The binder covers a mostly helical surface of RNA pyrophosphohydrolase from Pseudomonadota, where an aromatic and hydrophobic patch lies beside a cluster of arginines. It is a 76-residue minibinder that meets this surface mainly through its first helix and third strand.

Target sequence: MIDADGFRPNVGIILTNHQGQLLWARRVGGQDAWQFPQGGINAHESPEQALYRELHEEVGLYPQDVEILACTRGWLRYRLPHRLVRHNSLPLCVGQKQKWFLLRLLSDDARVCLENGGRAEFDDWRWVSYWYPLGKVVAFKRDVYRRALRELSLAHAQLENSNRKELSRG

Starting binder: MSDRADGYPYALIIDNNPDEDGRSRRFRVDIAPDADHRAINRLLSAALRRVEAELGEDGDYSFFYVDDADAPDLTL

Folding the sequences together gives this model.
């Protein structure tokens, strides 16, 4: 539901593996546009409920496949470029406001499945280093990506330290 | 430039607020070709903290990750 300032509530998904790499996915549609998975929060959904619904719809993973490590504290907003604003739609949507979740992958990479329910959002994915997406994402999302990645970086670093300690326990 | 004089990959951080001569500060961070992802994450995290300290809390910068000389434009 678009808020009084014209922003649609949304969740973003930053999924990390054991090596500290992040899932980076290419949108369908032939534009060679790579991004983190993201999706709208429906009426009556909490951000966490939307997170799990989007995780399954776009990446094919279930709640038991992941662990939530952190969430950004407030809303991070971006405005749509003028060409993407739909002036005929009521209420007018001028941008998105997002909460970002850092997720640890608990399951095998093979569980990632981009074709769920017959309509895929993405047609390719790969693992990239933590800061790589900031240098590649479309310009109008860069400030939100910078803020999200900065805010979540401590939790990400703490996970990497935990993984190393678990290995050494053997 | 038949020899590879410029190393890849690297990150380039550019201060979006140019000085009075119209020049923008640039911070290049070379990434070892054999660095693992943890080493890359630590390197770039430290570089970004340094740049933010130099530019101040209101600092505005662009961040680019450059894989090779022909990296595609990925804008939408």
């Amino acid at each position: 539901m678009i808020d009084a300032d014209g922003f649609r509530p949304n969740v973003g998904i930053i999924l990390t593996n054991h090596q500290g790499q992040l899932l980076w996915a290419r949108r369908v549609g032939g534009q060679d546009a790579w991004q983190f998975p993201q999706g709208g929060i429906n009426a009556h959904e909490s951000p966490e409920q939307a997170l799990y619904r989007e995780l399954h719809e776009e990446v094919g993973l279930y709640p038991q496949d992941v662990e939530i490590l952190a969430c950004t504290r407030g809303w991070l907003r971006y405005r749509l470029p003028h060409r993407l604003v739909r002036h005929n739609s009521l209420p007018l949507c001028v941008g998105q406001k997002q909460k970002w979740f850092l997720l640890r992958l608990l399951s095998d990479d093979a569980r990632v499945c981009l074709e769920n329910g017959g309509r895929a959002e993405f047609d390719d994915w790969r693992w990239v280093s933590y800061w790589y997406p900031l240098g590649k994402v479309v310009a109008f999302k860069r400030d939100v990506y910078r803020r999200a990645l900065r805010e979540l970086s401590l939790a990400h670093a703490q996970l990497e330290n935990s993984n190393r300690k678990e290995l050494s326990r053997g | 430039m038949s020899d590879r004089a410029d190393g890849y990959p690297y990150a380039l951080i550019i201060d979006n607020n140019p000085d009075e001569d119209g020049r923008s500060r640039r911070f290049r961070v070379d990434i070892a070709p054999d660095a693992d992802h943890r080493a890359i994450n630590r390197l770039l995290s430290a570089a970004l903290r340094r740049v933010e300290a130099e530019l101040g809390e209101d600092g505005d910068y662009s961040f680019f990750y450059v894989d090779d000389a022909d990296a595609p434009d990925l804008t939408l």

All structures and binding outcomes here are computed, and none has been measured.

## Design 1: Positions 45, 48 and 52

The binder's helix takes three substitutions: Ser45 to Glu, Leu48 to Asn and Glu52 to Val. Ser45 hydrogen-bonds to target Trp131, Leu48 rests against that tryptophan, and Glu52 forms a salt bridge with target Arg150.

Predicted affinity falls sharply, leaving the starting binder as the incumbent. Glu45 and Asn48 still touch the tryptophan, but Val52 only grazes the arginine and the binder shifts. Losing both a hydrophobic side chain and a charge pair is the likely cost.

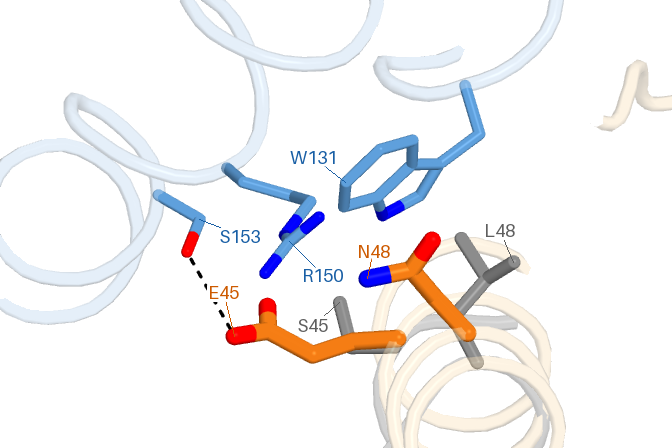
Ser45 to Glu and Leu48 to Asn near target Trp131, Arg150 and Ser153, with old side chains gray, new ones orange and target residues blue. Dashes in these pictures mark polar contacts in a single prediction; the description keeps to bonds found in a majority of the models.

## Design 2: Positions 37, 61 and 65

Next come His37 to Asn, Tyr61 to Ile and Tyr65 to Trp. His37 lies against target Gln21 and Ser129, Tyr61 against target Arg146, and Tyr65 against target Tyr132 and Gly135.

This design is predicted to bind more tightly and becomes the incumbent. In a shifted pose, Trp65 spans target Trp131, Tyr132, Gly135 and Lys136, Asn37 hydrogen-bonds to the backbone of target Gln19, and Ile61 keeps the arginine contact. The broader ring plausibly helps, though no substitution is tested alone.

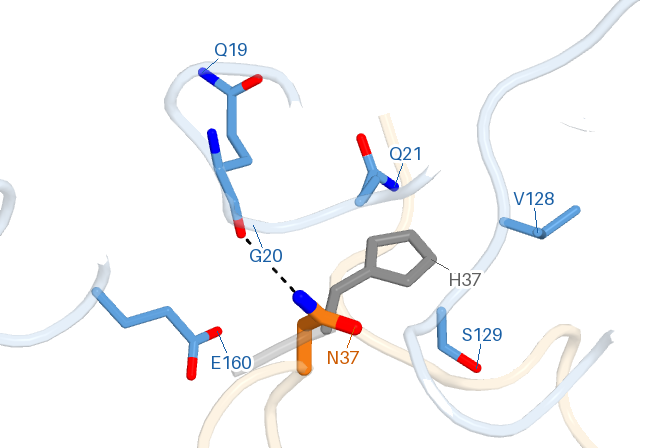
His37 to Asn near target Gln19, Gln21 and Ser129.

## Design 3: Positions 41, 52 and 63

The substitutions are Asn41 to Trp, Glu52 to Trp and Phe63 to Gln. Asn41 hydrogen-bonds with target Tyr130, Trp131 and Glu160, Glu52 pairs with target Arg150, and Phe63 covers target Leu134 and Gly135.

Predicted affinity falls steeply, and no reliable pose emerges. Bulky rings at polar sites and an amide on a hydrophobic patch could each be responsible.

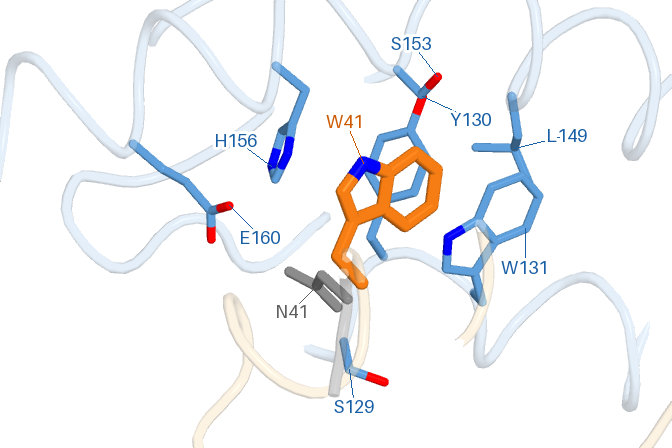
Asn41 to Trp, overlaid on the earlier pose, near target Tyr130, Trp131 and Glu160.

## Design 4: Positions 42, 44 and 61

This design changes Arg42 to Asn, Leu44 to Phe and Ile61 to Lys. Arg42 has no lasting target contact, while Leu44 touches target Trp131 and Ile61 touches target Arg146.

It is predicted to bind far more weakly. Phe44 adds contact with target Leu134, but Lys61 puts a positive charge beside the arginine, so repulsion may outweigh the extra packing.

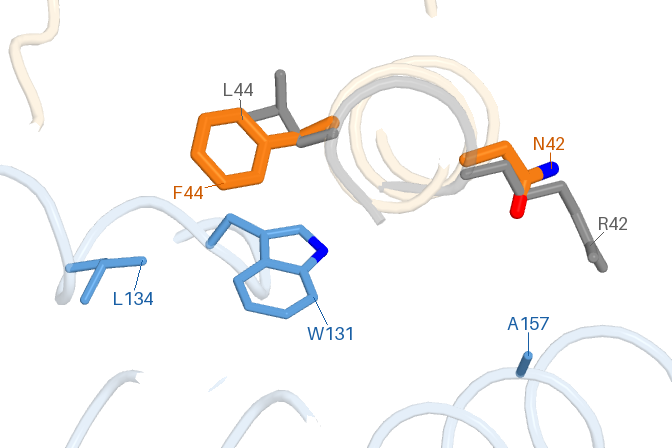
Leu44 to Phe and Arg42 to Asn, with target Trp131, Leu134 and Ala157.

## Design 5: Positions 1, 38 and 61

Met1 to His accompanies Arg38 to Thr and Ile61 to Glu. Met1 only brushes the target, Arg38 lies along target Glu160 and Arg164, and Ile61 meets target Arg146.

Predicted affinity falls a long way, and the binder cannot be placed with confidence. An acid beside an arginine looks attractive, but without a dependable pose the contacts cannot explain the loss.

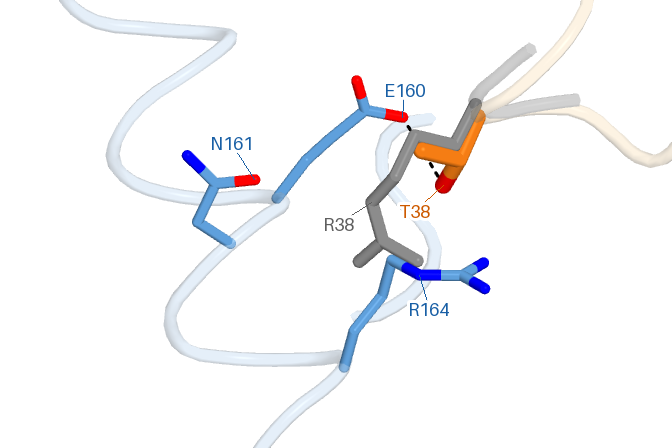
Arg38 to Thr near target Glu160, Asn161 and Arg164.

## Design 6: Positions 2, 41 and 57

Here the changes are Ser2 to Lys, Asn41 to Leu and Glu57 to Asp. Ser2 and Glu57 make backbone hydrogen bonds with target Gln21 and Arg147 respectively, and Asn41 links target Tyr130 and Glu160.

The design is predicted to bind much more weakly, with an uncertain pose. Leucine is close to asparagine in size but cannot make its side-chain hydrogen bonds, a plausible cause.

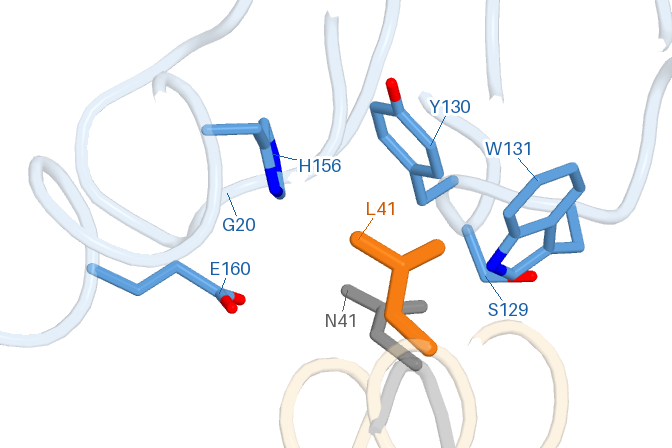
Asn41 to Leu, overlaid on the earlier pose, near target Tyr130 and Glu160.

## Design 7: Positions 38, 52 and 58

Three charged residues change: Arg38 to Ile, Glu52 to Gly and Asp58 to Gln. Arg38 contacts target Glu160 and Arg164, while the acids pair with target Arg150 and Arg147 respectively.

A large fall in predicted affinity follows. Ile38 keeps the packing, but Gly52 loses contact and Gln58 makes only a hydrogen bond. The two lost salt bridges probably matter, and glycine may also loosen the helix.

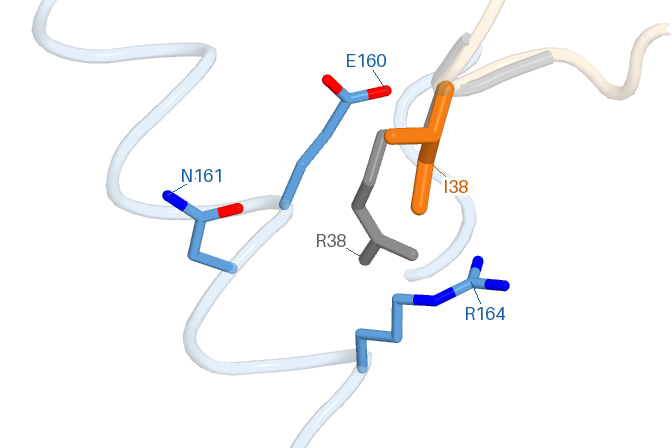
Arg38 to Ile near target Glu160, Asn161 and Arg164.

## Design 8: Positions 5, 41 and 52

This design combines Ala5 to Pro, Asn41 to Asp and Glu52 to Asp. Ala5 grazes target Ser129, Asn41 hydrogen-bonds to target Glu160 and the Tyr130 backbone, and Glu52 pairs with target Arg150.

Predicted affinity falls heavily, with no trustworthy pose. Asp41 is a reasonable suspect, since it replaces a hydrogen-bond donor with a negative charge next to a glutamate.

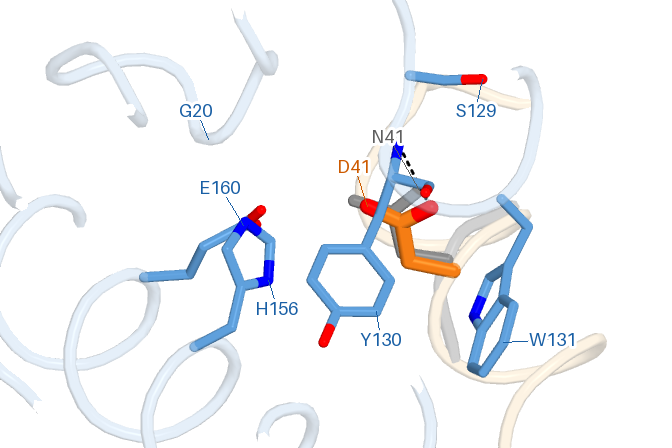
Asn41 to Asp near target Tyr130, His156 and Glu160.

## Design 9: Positions 47 and 74

Ala47 to Gly in the helix and Leu74 to Met in a loop alter residues with no persistent target contact.

Predicted affinity rises, and both substitutions join the incumbent. Neither new residue engages the target. Elsewhere, binder Glu57 gains a backbone hydrogen bond with target Arg150 and binder Trp65 loses touch with target Trp131, but the contacts offer no clear explanation.

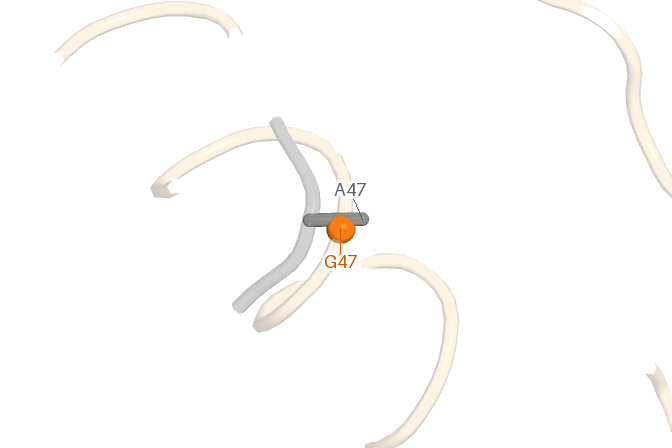
Ala47 to Gly, with no target residue close enough to draw.

## Design 10: Positions 45, 52 and 61

The substitutions are Ser45 to Ile, Glu52 to Asp and Ile61 to Arg. The old residues respectively hydrogen-bond to target Trp131, pair with target Arg150 and lean on target Arg146.

This combination is predicted to bind far more weakly. Asp52 bridges both arginines, but Ile45 trades its hydrogen bond for packing, and Arg61 brings a like charge to target Arg146. Either of those last two changes could account for the loss.

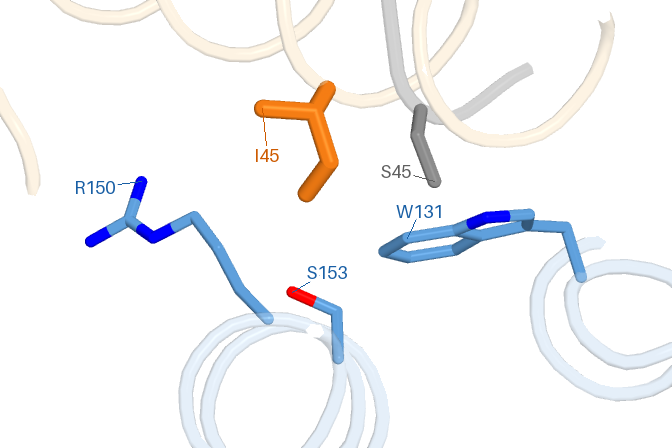
Ser45 to Ile near target Trp131, Arg150 and Ser153.

## Design 11: Positions 40, 52 and 59

Glu52 to Asp returns alongside Ile40 to Arg and Gly59 to Glu. Glu52 pairs with target Arg150, Ile40 skims target Ser129, and Gly59 makes a backbone hydrogen bond with target Arg146.

Predicted affinity rises, making this the incumbent. Asp52 forms salt bridges with both arginines, Arg40 settles against the serine, and Glu59 keeps the backbone bond. The double bridge may help, although it also appears in design 10, so the accompanying substitutions evidently matter.

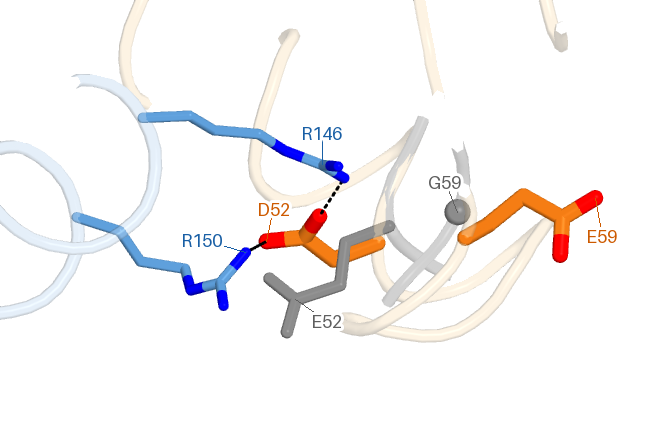
Glu52 to Asp and Gly59 to Glu near target Arg146 and Arg150.

## Design 12: Positions 5 and 71

Two loop residues change, Ala5 to Glu and Ala71 to Pro. Ala5 now just reaches target Gln21, and Ala71 has no regular partner on the target.

Predicted affinity is about the same, and the incumbent stays. Glu5 gains a salt bridge with target Arg126, perhaps offset by contacts lost at binder Arg40 and Glu57.

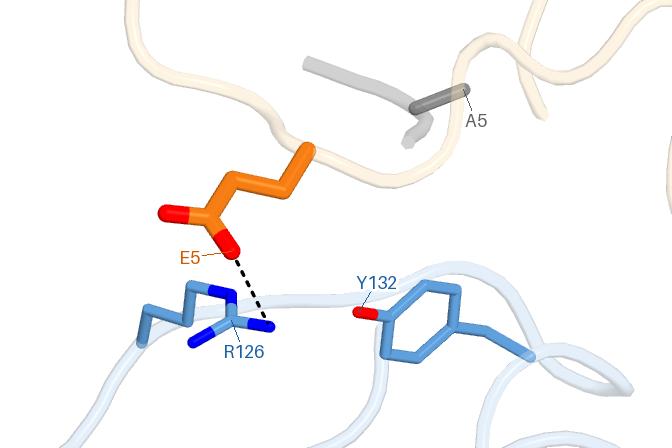
Ala5 to Glu near target Arg126 and Tyr132, with the old binder overlaid on the new pose.

## Design 13: Positions 39 and 44

The helix receives Ala39 to Glu and Leu44 to Val. Of the two old residues, only Leu44 consistently touches the target, at Trp131.

Predicted affinity hardly moves, so neither is kept. Glu39 stays out of contact and Val44 still meets the tryptophan, suggesting that a smaller hydrophobic side chain suffices.

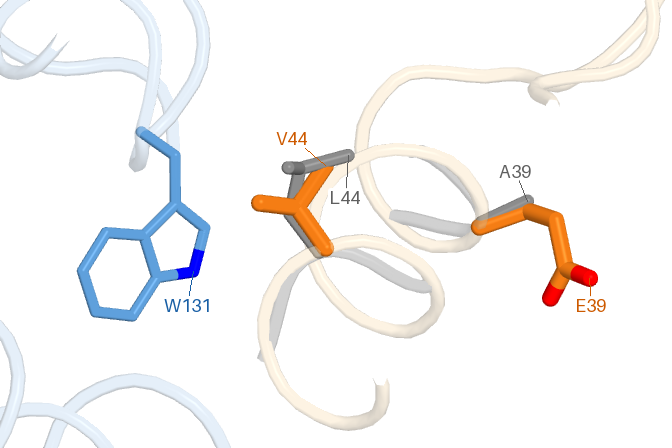
Leu44 to Val and Ala39 to Glu, with target Trp131.

## Design 14: Positions 37, 59 and 68

Asn37 to Asp comes with Glu59 to Ala and Asp68 to Glu. Asn37 hydrogen-bonds to the backbone of target Gln19 and Gly20, Glu59 has its backbone bond with target Arg146, and Asp68 lacks a stable contact.

The design is predicted to bind about as tightly, and the incumbent stands. Asp37 finds a replacement hydrogen bond with target Gln21. Ala59 preserves the backbone bond, which probably explains why its side chain matters little.

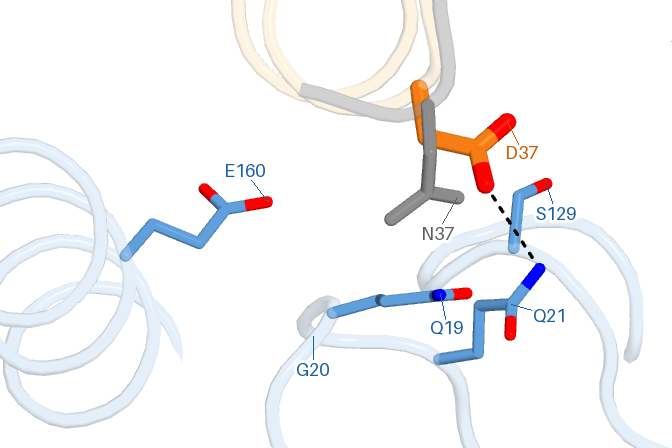
Asn37 to Asp near target Gln19, Gly20 and Gln21.

## Design 15: Positions 29, 44 and 71

Val29 to Ile, in the second strand, joins Leu44 to Val and Ala71 to Pro. Only Leu44 has a regular partner, target Trp131.

With predicted affinity essentially level, the incumbent remains. Val44 again holds the tryptophan contact and the other two stay off the interface, consistent with the small effect.

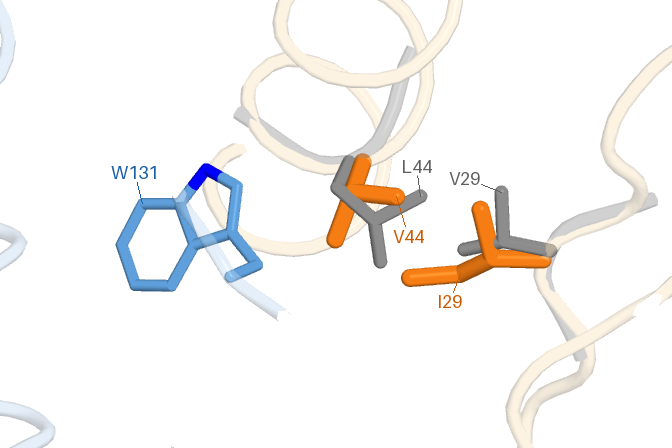
Leu44 to Val and Val29 to Ile, with target Trp131.

## Design 16: Positions 5, 17 and 64

This design makes Ala5 to Glu, Asn17 to Asp and Phe64 to Tyr. Ala5 brushes target Gln21, and the others make no sustained contact.

Predicted affinity falls sharply. None of the new residues holds onto the target, but nearby loop contacts rearrange: binder Asp6 and Tyr8 lose hydrogen bonds to target Ser129 and Lys136. Since design 12 tolerates Glu5, an indirect effect of the other substitutions seems likelier.

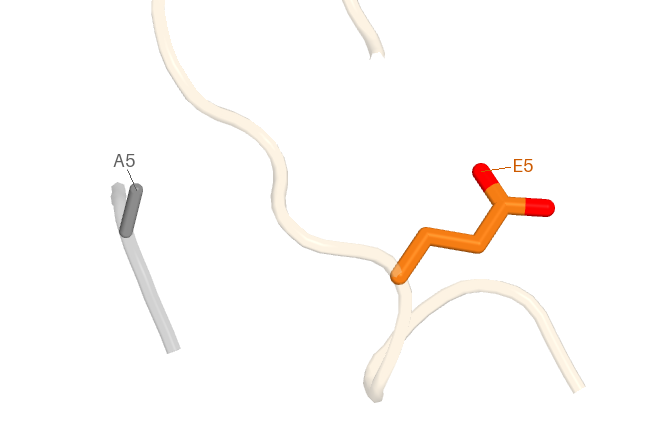
Ala5 to Glu, with the old binder overlaid on the new pose and no target residue close enough to draw.

## Design 17: Positions 8, 48 and 57

The substitutions are Tyr8 to Gln, Leu48 to Glu and Glu57 to Gln. Tyr8 rests on target Tyr132 and Lys136, Leu48 on target Trp131, and Glu57 on target Arg150.

The design is predicted to bind much more weakly, and its placement is uncertain. Removing an aromatic ring and putting a charge against the tryptophan may both disrupt packing.

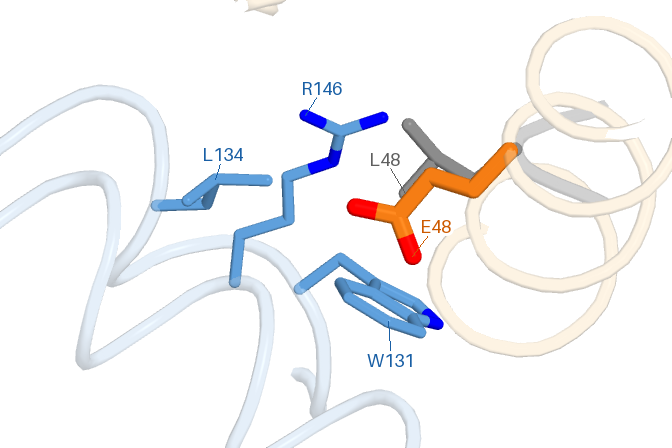
Leu48 to Glu, overlaid on the earlier pose, near target Trp131, Leu134 and Arg146.

## What the target wants

Design 11 is the best overall and is predicted to bind far more tightly than the starting binder. It carries Asn37, Ile61 and Trp65 from design 2, Gly47 and Met74 from design 9, and its own Arg40, Asp52 and Glu59.

Final binder: MSDRADGYPYALIIDNNPDEDGRSRRFRVDIAPDADNRARNRLLSAGLRRVDAELGEDEDISFFWVDDADAPDMTL

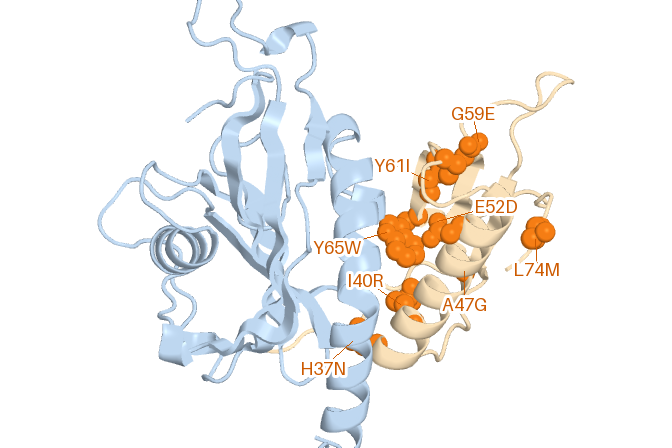
The final complex, with the target pale blue, the binder pale orange and side chains that differ from the start as orange spheres.

The substitutions come in groups, so preferences at single positions are inferences. The predictions favor hydrophobic cover for the target patch from Trp131 to Gly135, supplied by binder Leu48, Phe63, Trp65 and either leucine or valine at 44. Beside it they favor small, neutral hydrogen-bonding residues, Asn41 and Ser45. Facing target Arg146, Arg147 and Arg150, they favor acids at binder positions 52 and 58 and an uncharged packing residue at 61.

Binder positions 37 and 59 appear more forgiving. The changes to avoid, judging by predicted affinity, are replacing Asn41, putting either charge at 61, removing the acid at 52, and making 48 or 63 polar.